Engineer: The target is the acetolactate synthase small subunit from Streptococcus ruminantium: MRRTLTATLRNAPGVLNRFTGVLSRRQINIESLCVGLTEVEDLAQVTVIVDMASYDEVKQVMKQFDRLIDVVCICDSTDQSYFE

The starting binder is a nanobody: EVQLLESGGGEVQPGGSLRLSCAASGFTLSDYSMSWYRQAPGKQREWVSTIKESGNTVYAESVKGRFTISRDNAKNTLYLQMSSLRAEDTAVYYCAKFDPGYSESYGFPVNVQYWGQGTLVTVKP

Predicted structure:
């Protein structure tokens, strides 16, 4: 099932690799990845569209991101992408 | 109506302490990630700290070990306890709420921040 995840990350070397590494280690394919600068120094907005096997997997991934120091905020924004 | 009202700013000596408050109304504060930002004159706005919906906290390196973010869910209020203050900490401090939203600038969904009015902290030289 297709999910849109929106993340606010620290803008530092290695952060994006560690963020996407959570998905790749779970063998979750990234269908789309967009990165945007913010007006806030040292933060970036990252939006990923991913295909996940179950709602349980979505919950597990979101909890894993929530524990990461690099991840300032993580949201499941799937309904937002539908309304683009 | 969503409102964020910061208070507790003022003048303080180097090495001093100060507690900032952010009273939230129009939403339940614990349902969202909440942050403190600051902006010194002539500089870009800078992220300070976030308390996530889960209660997990993260800090910018420049404040780690000196600042503590917390919330009181019964009072619907966010706090920033600042200690060991330095001249470099002089800034207007802003409370912010993260919401999922759509950016017309980028044309894709992002996390949008709603800002308060700010409270000034001045650390004397």
């Amino acid at each position: 099932m297709r999910r849109t995840l929106t993340a606010t990350l620290r803008n530092a070397p290695g952060v994006l690799n560690r963020f996407t590494g959570v998905l790749s280690r779970r063998q979750i394919n990234i269908e789309s990845l967009c990165v945007g600068l913010t007006e806030v120094e040292d933060l970036a907005q990252v939006t990923v569209i991913v295909d996940m096997a179950s709602y349980d997997e979505v919950k597990q991934v979101m909890k894993q991101f929530d524990r990461l120091i690099d991840v300032v905020c993580i949201c499941d924004s799937t309904d937002q992408s539908y309304f683009e | 109506e969503v409102q964020l009202l910061e208070s507790g700013g003022g003048e303080v000596q180097p090495g001093g302490s100060l507690r900032l408050s952010c009273a939230a109304s129009g939403f339940t504060l614990s349902d969202y990630s909440m942050s403190w930002y600051r902006q010194a004159p002539g500089k870009q706005r800078e992220w300070v700290s976030t308390i996530k919906e889960s209660g997990n906290t993260v800090y910018a390196e420049s404040v780690k070990g000196r600042f503590t973010i917390s919330r009181d869910n019964a009072k619907n209020t966010l706090y920033l306890q600042m200690s060991s203050l330095r001249a470099e900490d002089t800034a207007v401090y802003y409370c912010a709420k993260f919401d999922p939203g759509y950016s017309e600038s980028y044309g894709f969904p992002v996390n949008v921040q709603y800002w308060g009015q700010g409270t000034l902290v001045t650390v004397k030289p």

How does it sit?

Analyst: Every structure and binding effect here is computed, not measured. Numbering is sequential along each chain, with no antibody scheme.

The nanobody covers the target's strands. In CDR3, F98 rests on target T8, V72 and C73, F108 lies against C34 and T47, and the backbones of P109 and N111 hydrogen-bond to target T47 and Q45, respectively. In CDR2, K52, S54 and N56 converge on target D66, in a helix. Framework residues Y37 and W47 meet target L43.

Engineer: What does G to L at position 101 do?

Analyst: It is predicted to destabilize the complex, so the starting design remains the incumbent. This CDR3 glycine has no steady contact. Leucine reaches target Q80 and S81, but binder F98 loses target T8, and binder Y106 loses G36 and L37. Those losses may outweigh the gain.

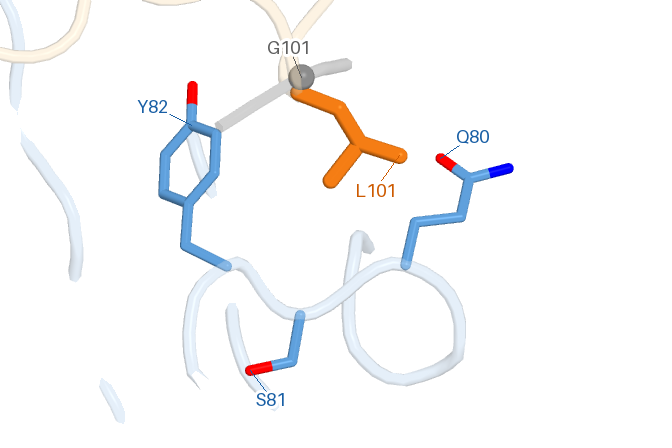
G to L at position 101, with the old residue gray, the new one orange, and target Q80, S81 and Y82 blue. These views use one predicted model apiece and draw its polar contacts as dashes; the text follows the consensus of the predictions, so the two can differ.

Engineer: And T to Q at position 50, in CDR2?

Analyst: The prediction is a less stable complex. Glutamine keeps threonine's contact with target V72 and adds a hydrogen bond to its backbone. However, binder W47 loses target L43 and V72, and binder S33 loses C73, suggesting that the longer side chain disturbs its neighbours.

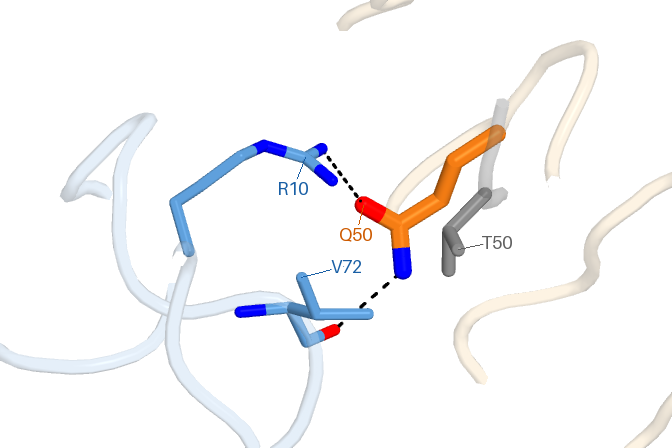
T to Q at position 50, beside target R10 and V72.

Engineer: What about F to W at position 98 with N to L at position 111?

Analyst: The pair is predicted to stabilize the complex and becomes the incumbent. Tryptophan keeps target T8 and C73 while exchanging V72 for L43. Leucine gives up asparagine's hydrogen bonds to target T6 and T8, lies against T6, A7 and C73, and retains the backbone bond to Q45. Binder Y106 loses its bond to target L37. Nonpolar coverage may suit these strands, but neither mutation can be credited alone.

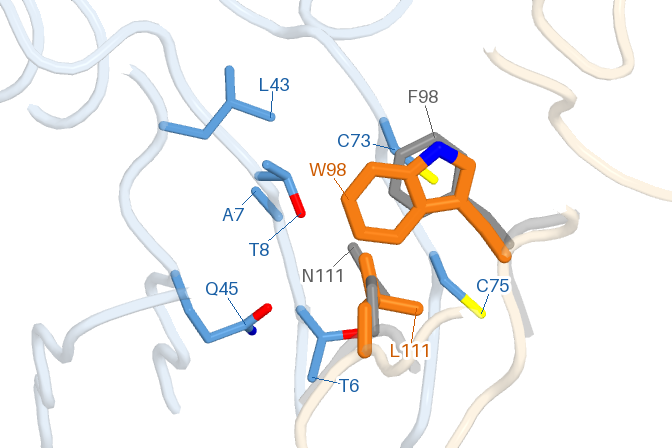
F to W at position 98 and N to L at position 111, among target T6, A7, T8, L43 and C73.

Engineer: On that background, how does Q to Y at position 113 fare?

Analyst: It is expected to destabilize the complex. This CDR3 glutamine only grazes target E39, whereas tyrosine hydrogen-bonds to it and rests against both E39 and V40. Binder Y102 also gains target Y82. These added contacts do not explain the result.

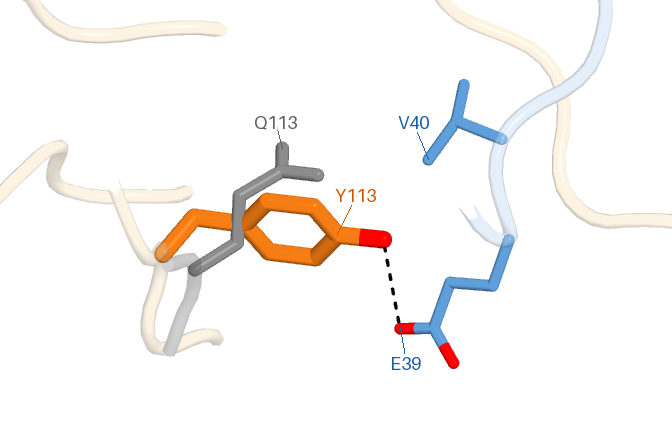
Q to Y at position 113, near target E39 and V40.

Engineer: Suppose a round combines V to L at position 58 and V to H at position 110?

Analyst: Strong destabilization is predicted. In CDR2, leucine keeps target I69 and adds V72. In CDR3, histidine loses valine's contact with target Q45 and finds no steady partner. The nanobody shifts, and its P109 loses target T4, Q80 and the backbone bond to T47. That disruption could be the cost, though the mutations' shares are unresolved.

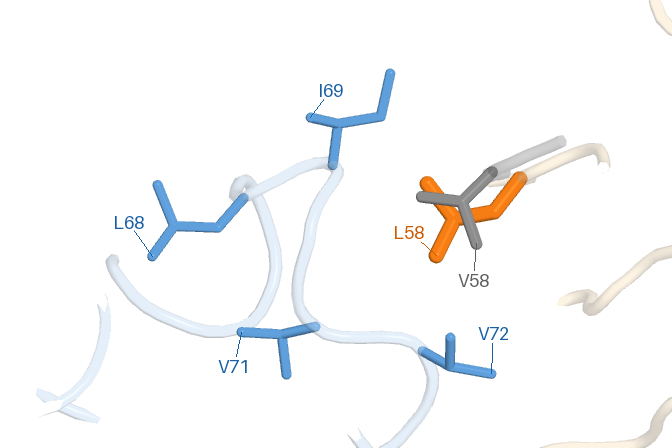
V to L at position 58, with target L68, I69, V71 and V72.

Engineer: And V to L at position 110 with L to D at position 111?

Analyst: Together they are predicted to destabilize the complex. L110 only brushes target Q45 and Y82, while D111 loses leucine's packing and the backbone bond to Q45. The pose moves, with binder W98 trading target T8 for I74 and binder P109 losing T4 and T47. A carboxylate may be hard to bury where leucine sits, but this round does not isolate it.

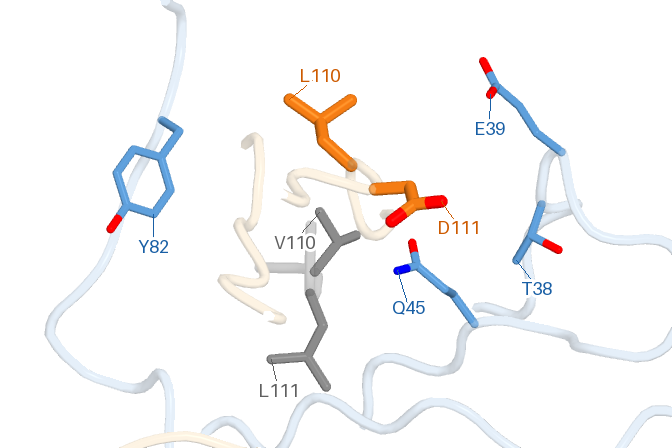
V to L at position 110 and L to D at position 111, near target T38, E39, Q45 and Y82, with the old binder overlaid on the new pose.

Engineer: What happens with K to L at position 52?

Analyst: The modelled complex is greatly destabilized. Lysine hydrogen-bonds to the backbone of target D66, L68 and V71, and leucine's side chain cannot donate such bonds. No reliable placement emerges for the mutant, which suggests that this lysine is an anchor.

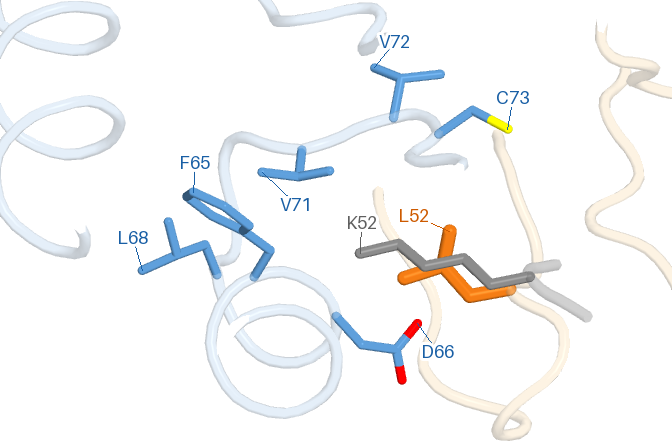
K to L at position 52, beside target D66, L68 and V71.

Engineer: How about N to D at position 56?

Analyst: That is predicted to destabilize the complex severely. Asparagine hydrogen-bonds to target D66, while aspartate puts a negative charge beside it. The shape is similar, but repulsion probably replaces attraction.

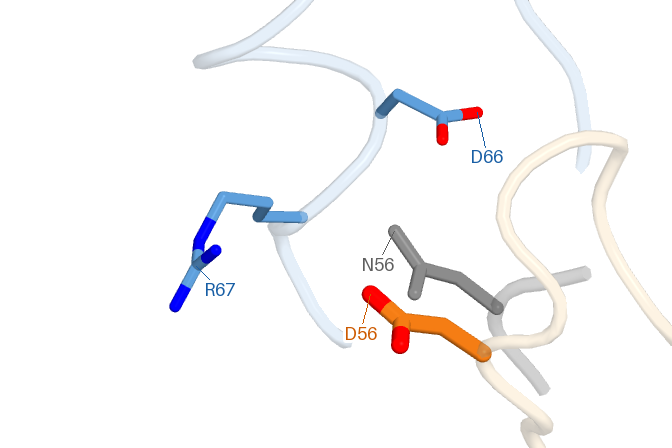
N to D at position 56, near target D66 and R67.

Engineer: And S to Y at position 54?

Analyst: Predicted stability is essentially unchanged, so serine stays. Serine hydrogen-bonds to target D66; tyrosine does so through its backbone and leans on K63 and D66. Binder N56 and L111 also gain packing. There seems to be room for a ring, but no clear reward.

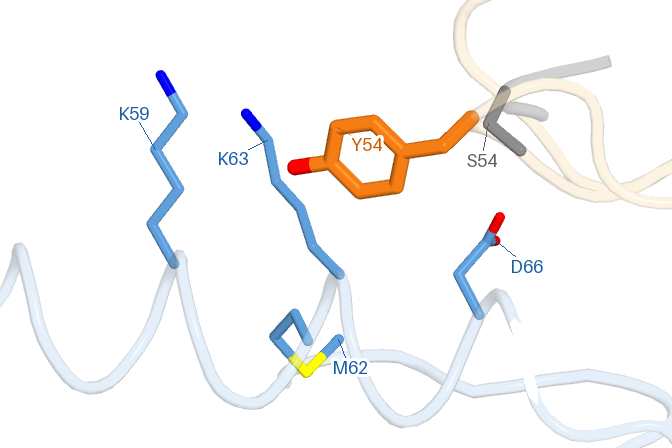
S to Y at position 54, with target K59, M62, K63 and D66.

Engineer: What does G to E at position 101 give?

Analyst: It is computed to leave stability about the same, and the incumbent keeps glycine. Glycine now skims target Q80, while glutamate has no lasting contact. Nearby binder residues pick up target S77, Q80 and S81 without evident benefit.

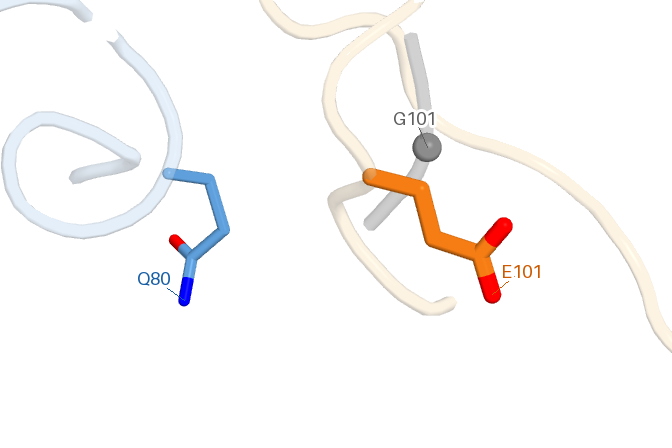
G to E at position 101, near target Q80.

Engineer: And P to S at position 109?

Analyst: This mutation is predicted to destabilize the complex. The backbone bond to target T47 survives, but proline's packing against T4 and Q80 disappears. Proline also restricts backbone motion, so it may help hold CDR3 in shape.

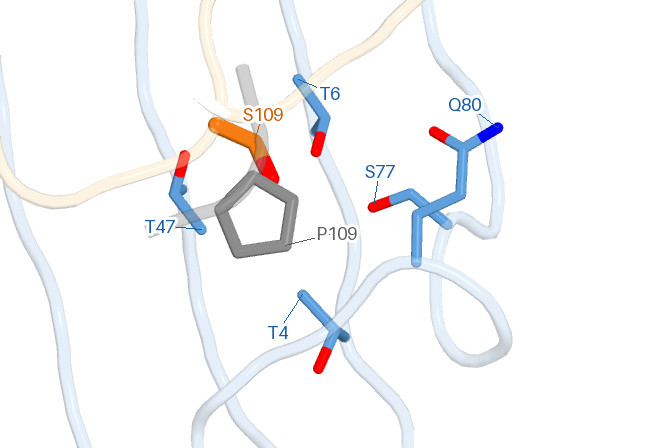
P to S at position 109, among target T4, T47 and Q80.

Engineer: What about S to M at position 33 with W to V at position 98?

Analyst: The prediction is a far less stable complex. In the incumbent, S33 of CDR1 lightly touches target C73, and W98 covers T8, L43 and C73. The double mutant has no dependable pose. Valine may leave a gap, or methionine may crowd the site; this round cannot tell which.

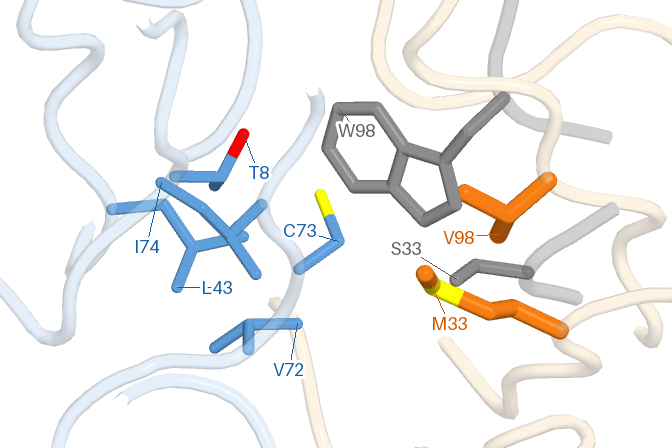
S to M at position 33 and W to V at position 98, near target T8, L43 and C73.

Engineer: How does V to I at position 58 compare?

Analyst: It destabilizes the modelled complex. Isoleucine retains target I69 and adds V72, while binder R45 gains a backbone bond to target E41 and binder P100 gains Q80. The contacts offer no clear reason for the decline.

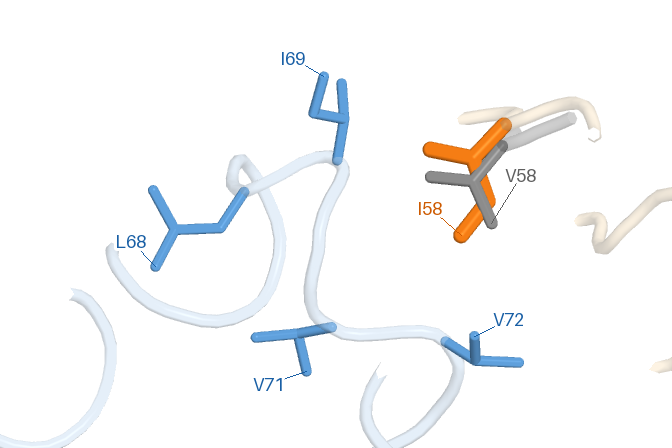
V to I at position 58, beside target I69 and V72.

Engineer: And F to V at position 108?

Analyst: It is predicted to stabilize the complex and joins W98 and L111 in the incumbent. Valine meets target C34 and T47 just as phenylalanine does, and binder Y106 regains its hydrogen bond to the backbone of target L37. Perhaps the smaller side chain lets the loop settle more comfortably.

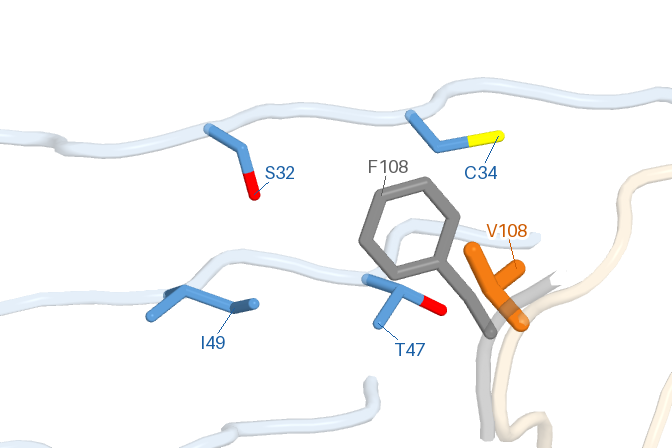
F to V at position 108, with target S32, C34, T47 and I49.

Engineer: From there, what does P to Q at position 109 do?

Analyst: Destabilization is predicted. Glutamine preserves the backbone bond to target T47 and adds a hydrogen bond to the backbone of S77, while binder S33 gains target C73. Losing proline's rigidity may cost more than these contacts return.

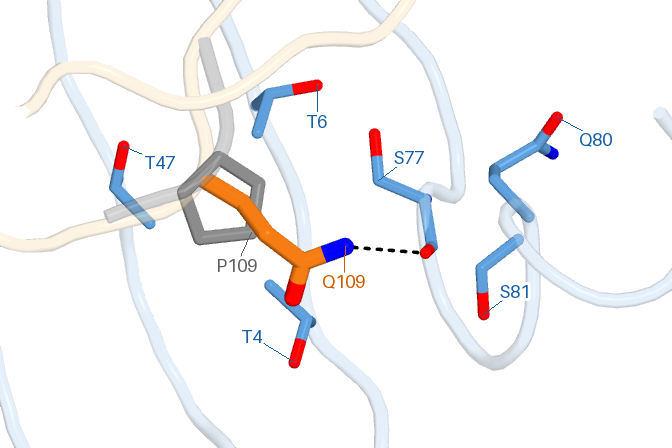
P to Q at position 109, near target T47, S77 and Q80.

Engineer: And P to H at position 109?

Analyst: Histidine is predicted to destabilize the complex sharply. It also keeps the bond to target T47, and it lies against Q80 and bonds to that residue's backbone. Binder N56 gains packing on target D66, but binder V108 loses C34. A bulky ring may compound the loss of proline by displacing its neighbour.

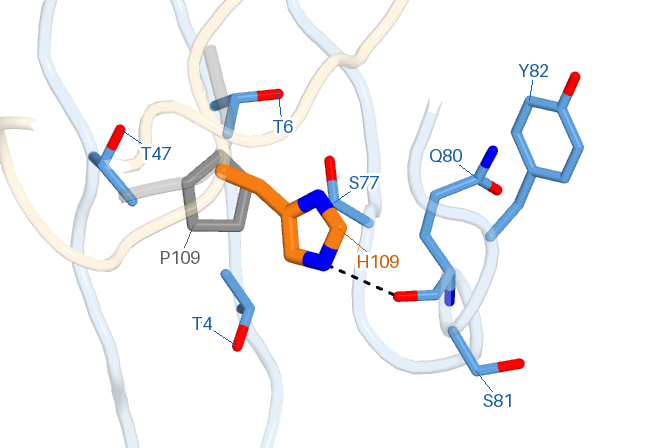
P to H at position 109, among target T47, Q80, S81 and Y82.

Engineer: What about P to K at position 100?

Analyst: That is predicted to stabilize the complex, and the incumbent takes it. This CDR3 proline contacts only target Q80. Lysine keeps Q80, adds C75 and hydrogen-bonds to the backbone of D76. Its long carbon chain and terminal amine plausibly provide packing and a hydrogen bond together.

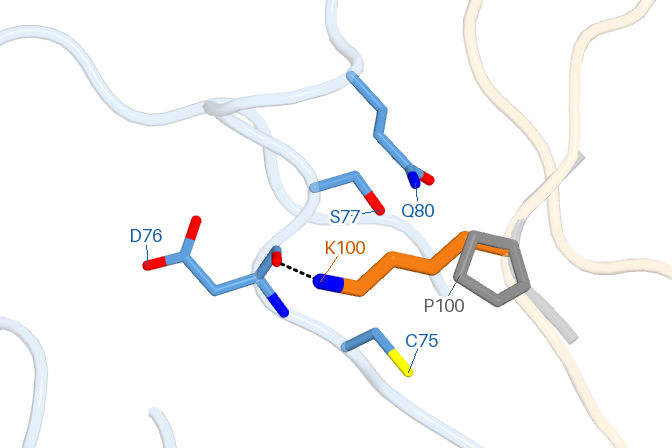
P to K at position 100, with target C75, D76, S77 and Q80.

Engineer: And K to E at position 100 with G to T at position 101?

Analyst: The pair is expected to destabilize the complex greatly. Glutamate keeps target C75 and Q80 and bonds to S77, but loses the bond to D76. Threonine grazes target F83 instead of Q80. Binder P109 gains target S77, while binder L111 loses C75. Charge reversal near the acidic D76 is a plausible cause, although threonine may contribute.

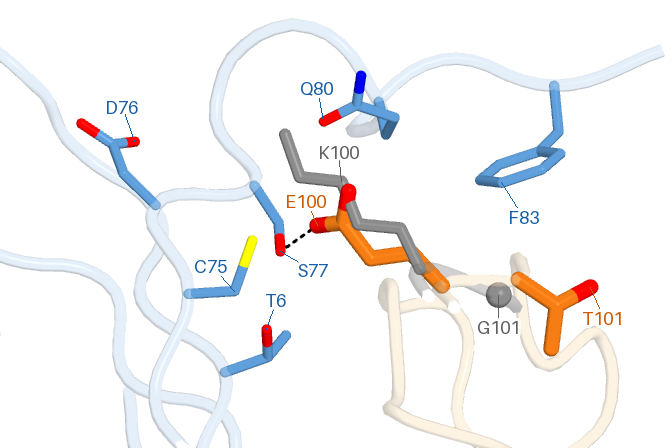
K to E at position 100 and G to T at position 101, near target C75, D76, S77, Q80 and F83.

Engineer: Which design comes out best?

Analyst: The one carrying W98, K100, V108 and L111: EVQLLESGGGEVQPGGSLRLSCAASGFTLSDYSMSWYRQAPGKQREWVSTIKESGNTVYAESVKGRFTISRDNAKNTLYLQMSSLRAEDTAVYYCAKWDKGYSESYGVPVLVQYWGQGTLVTVKP

Its complex is predicted to be far more stable than the starting one, with a confidently modelled interface. All the retained mutations lie in CDR3.

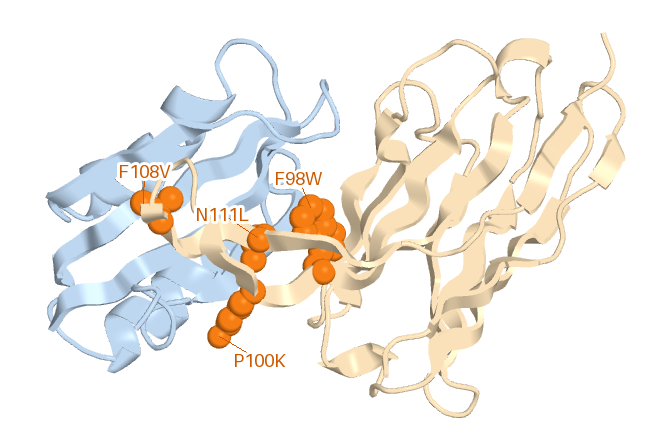
The final complex, with the target pale blue, the binder pale orange, and side chains that differ from the start as orange spheres.

Engineer: So what does this target want from a binder?

Analyst: The predictions favor hydrogen-bond donors around target D66: binder K52 for the backbone there, and neutral N56 for the carboxylate. On the strands, they favor the pairing of a large aromatic at binder position 98 with leucine at 111, covering target T6, A7, T8, C73 and C75. They prefer compact valine at 108 against target C34 and T47, proline at 109, and lysine at 100 reaching the backbone of target D76. The best design also keeps binder T50, V58 and V110, along with its backbone bonds to target Q45 and T47.

Tyrosine at binder position 54 and glutamate at 101 appear tolerated. The predictions argue against acidic side chains beside target D66, and less certainly at binder positions 100 and 111. They also discourage extra bulk at binder positions 50, 58 and 113, and leucine at 101, where new contacts come with a less stable modelled complex.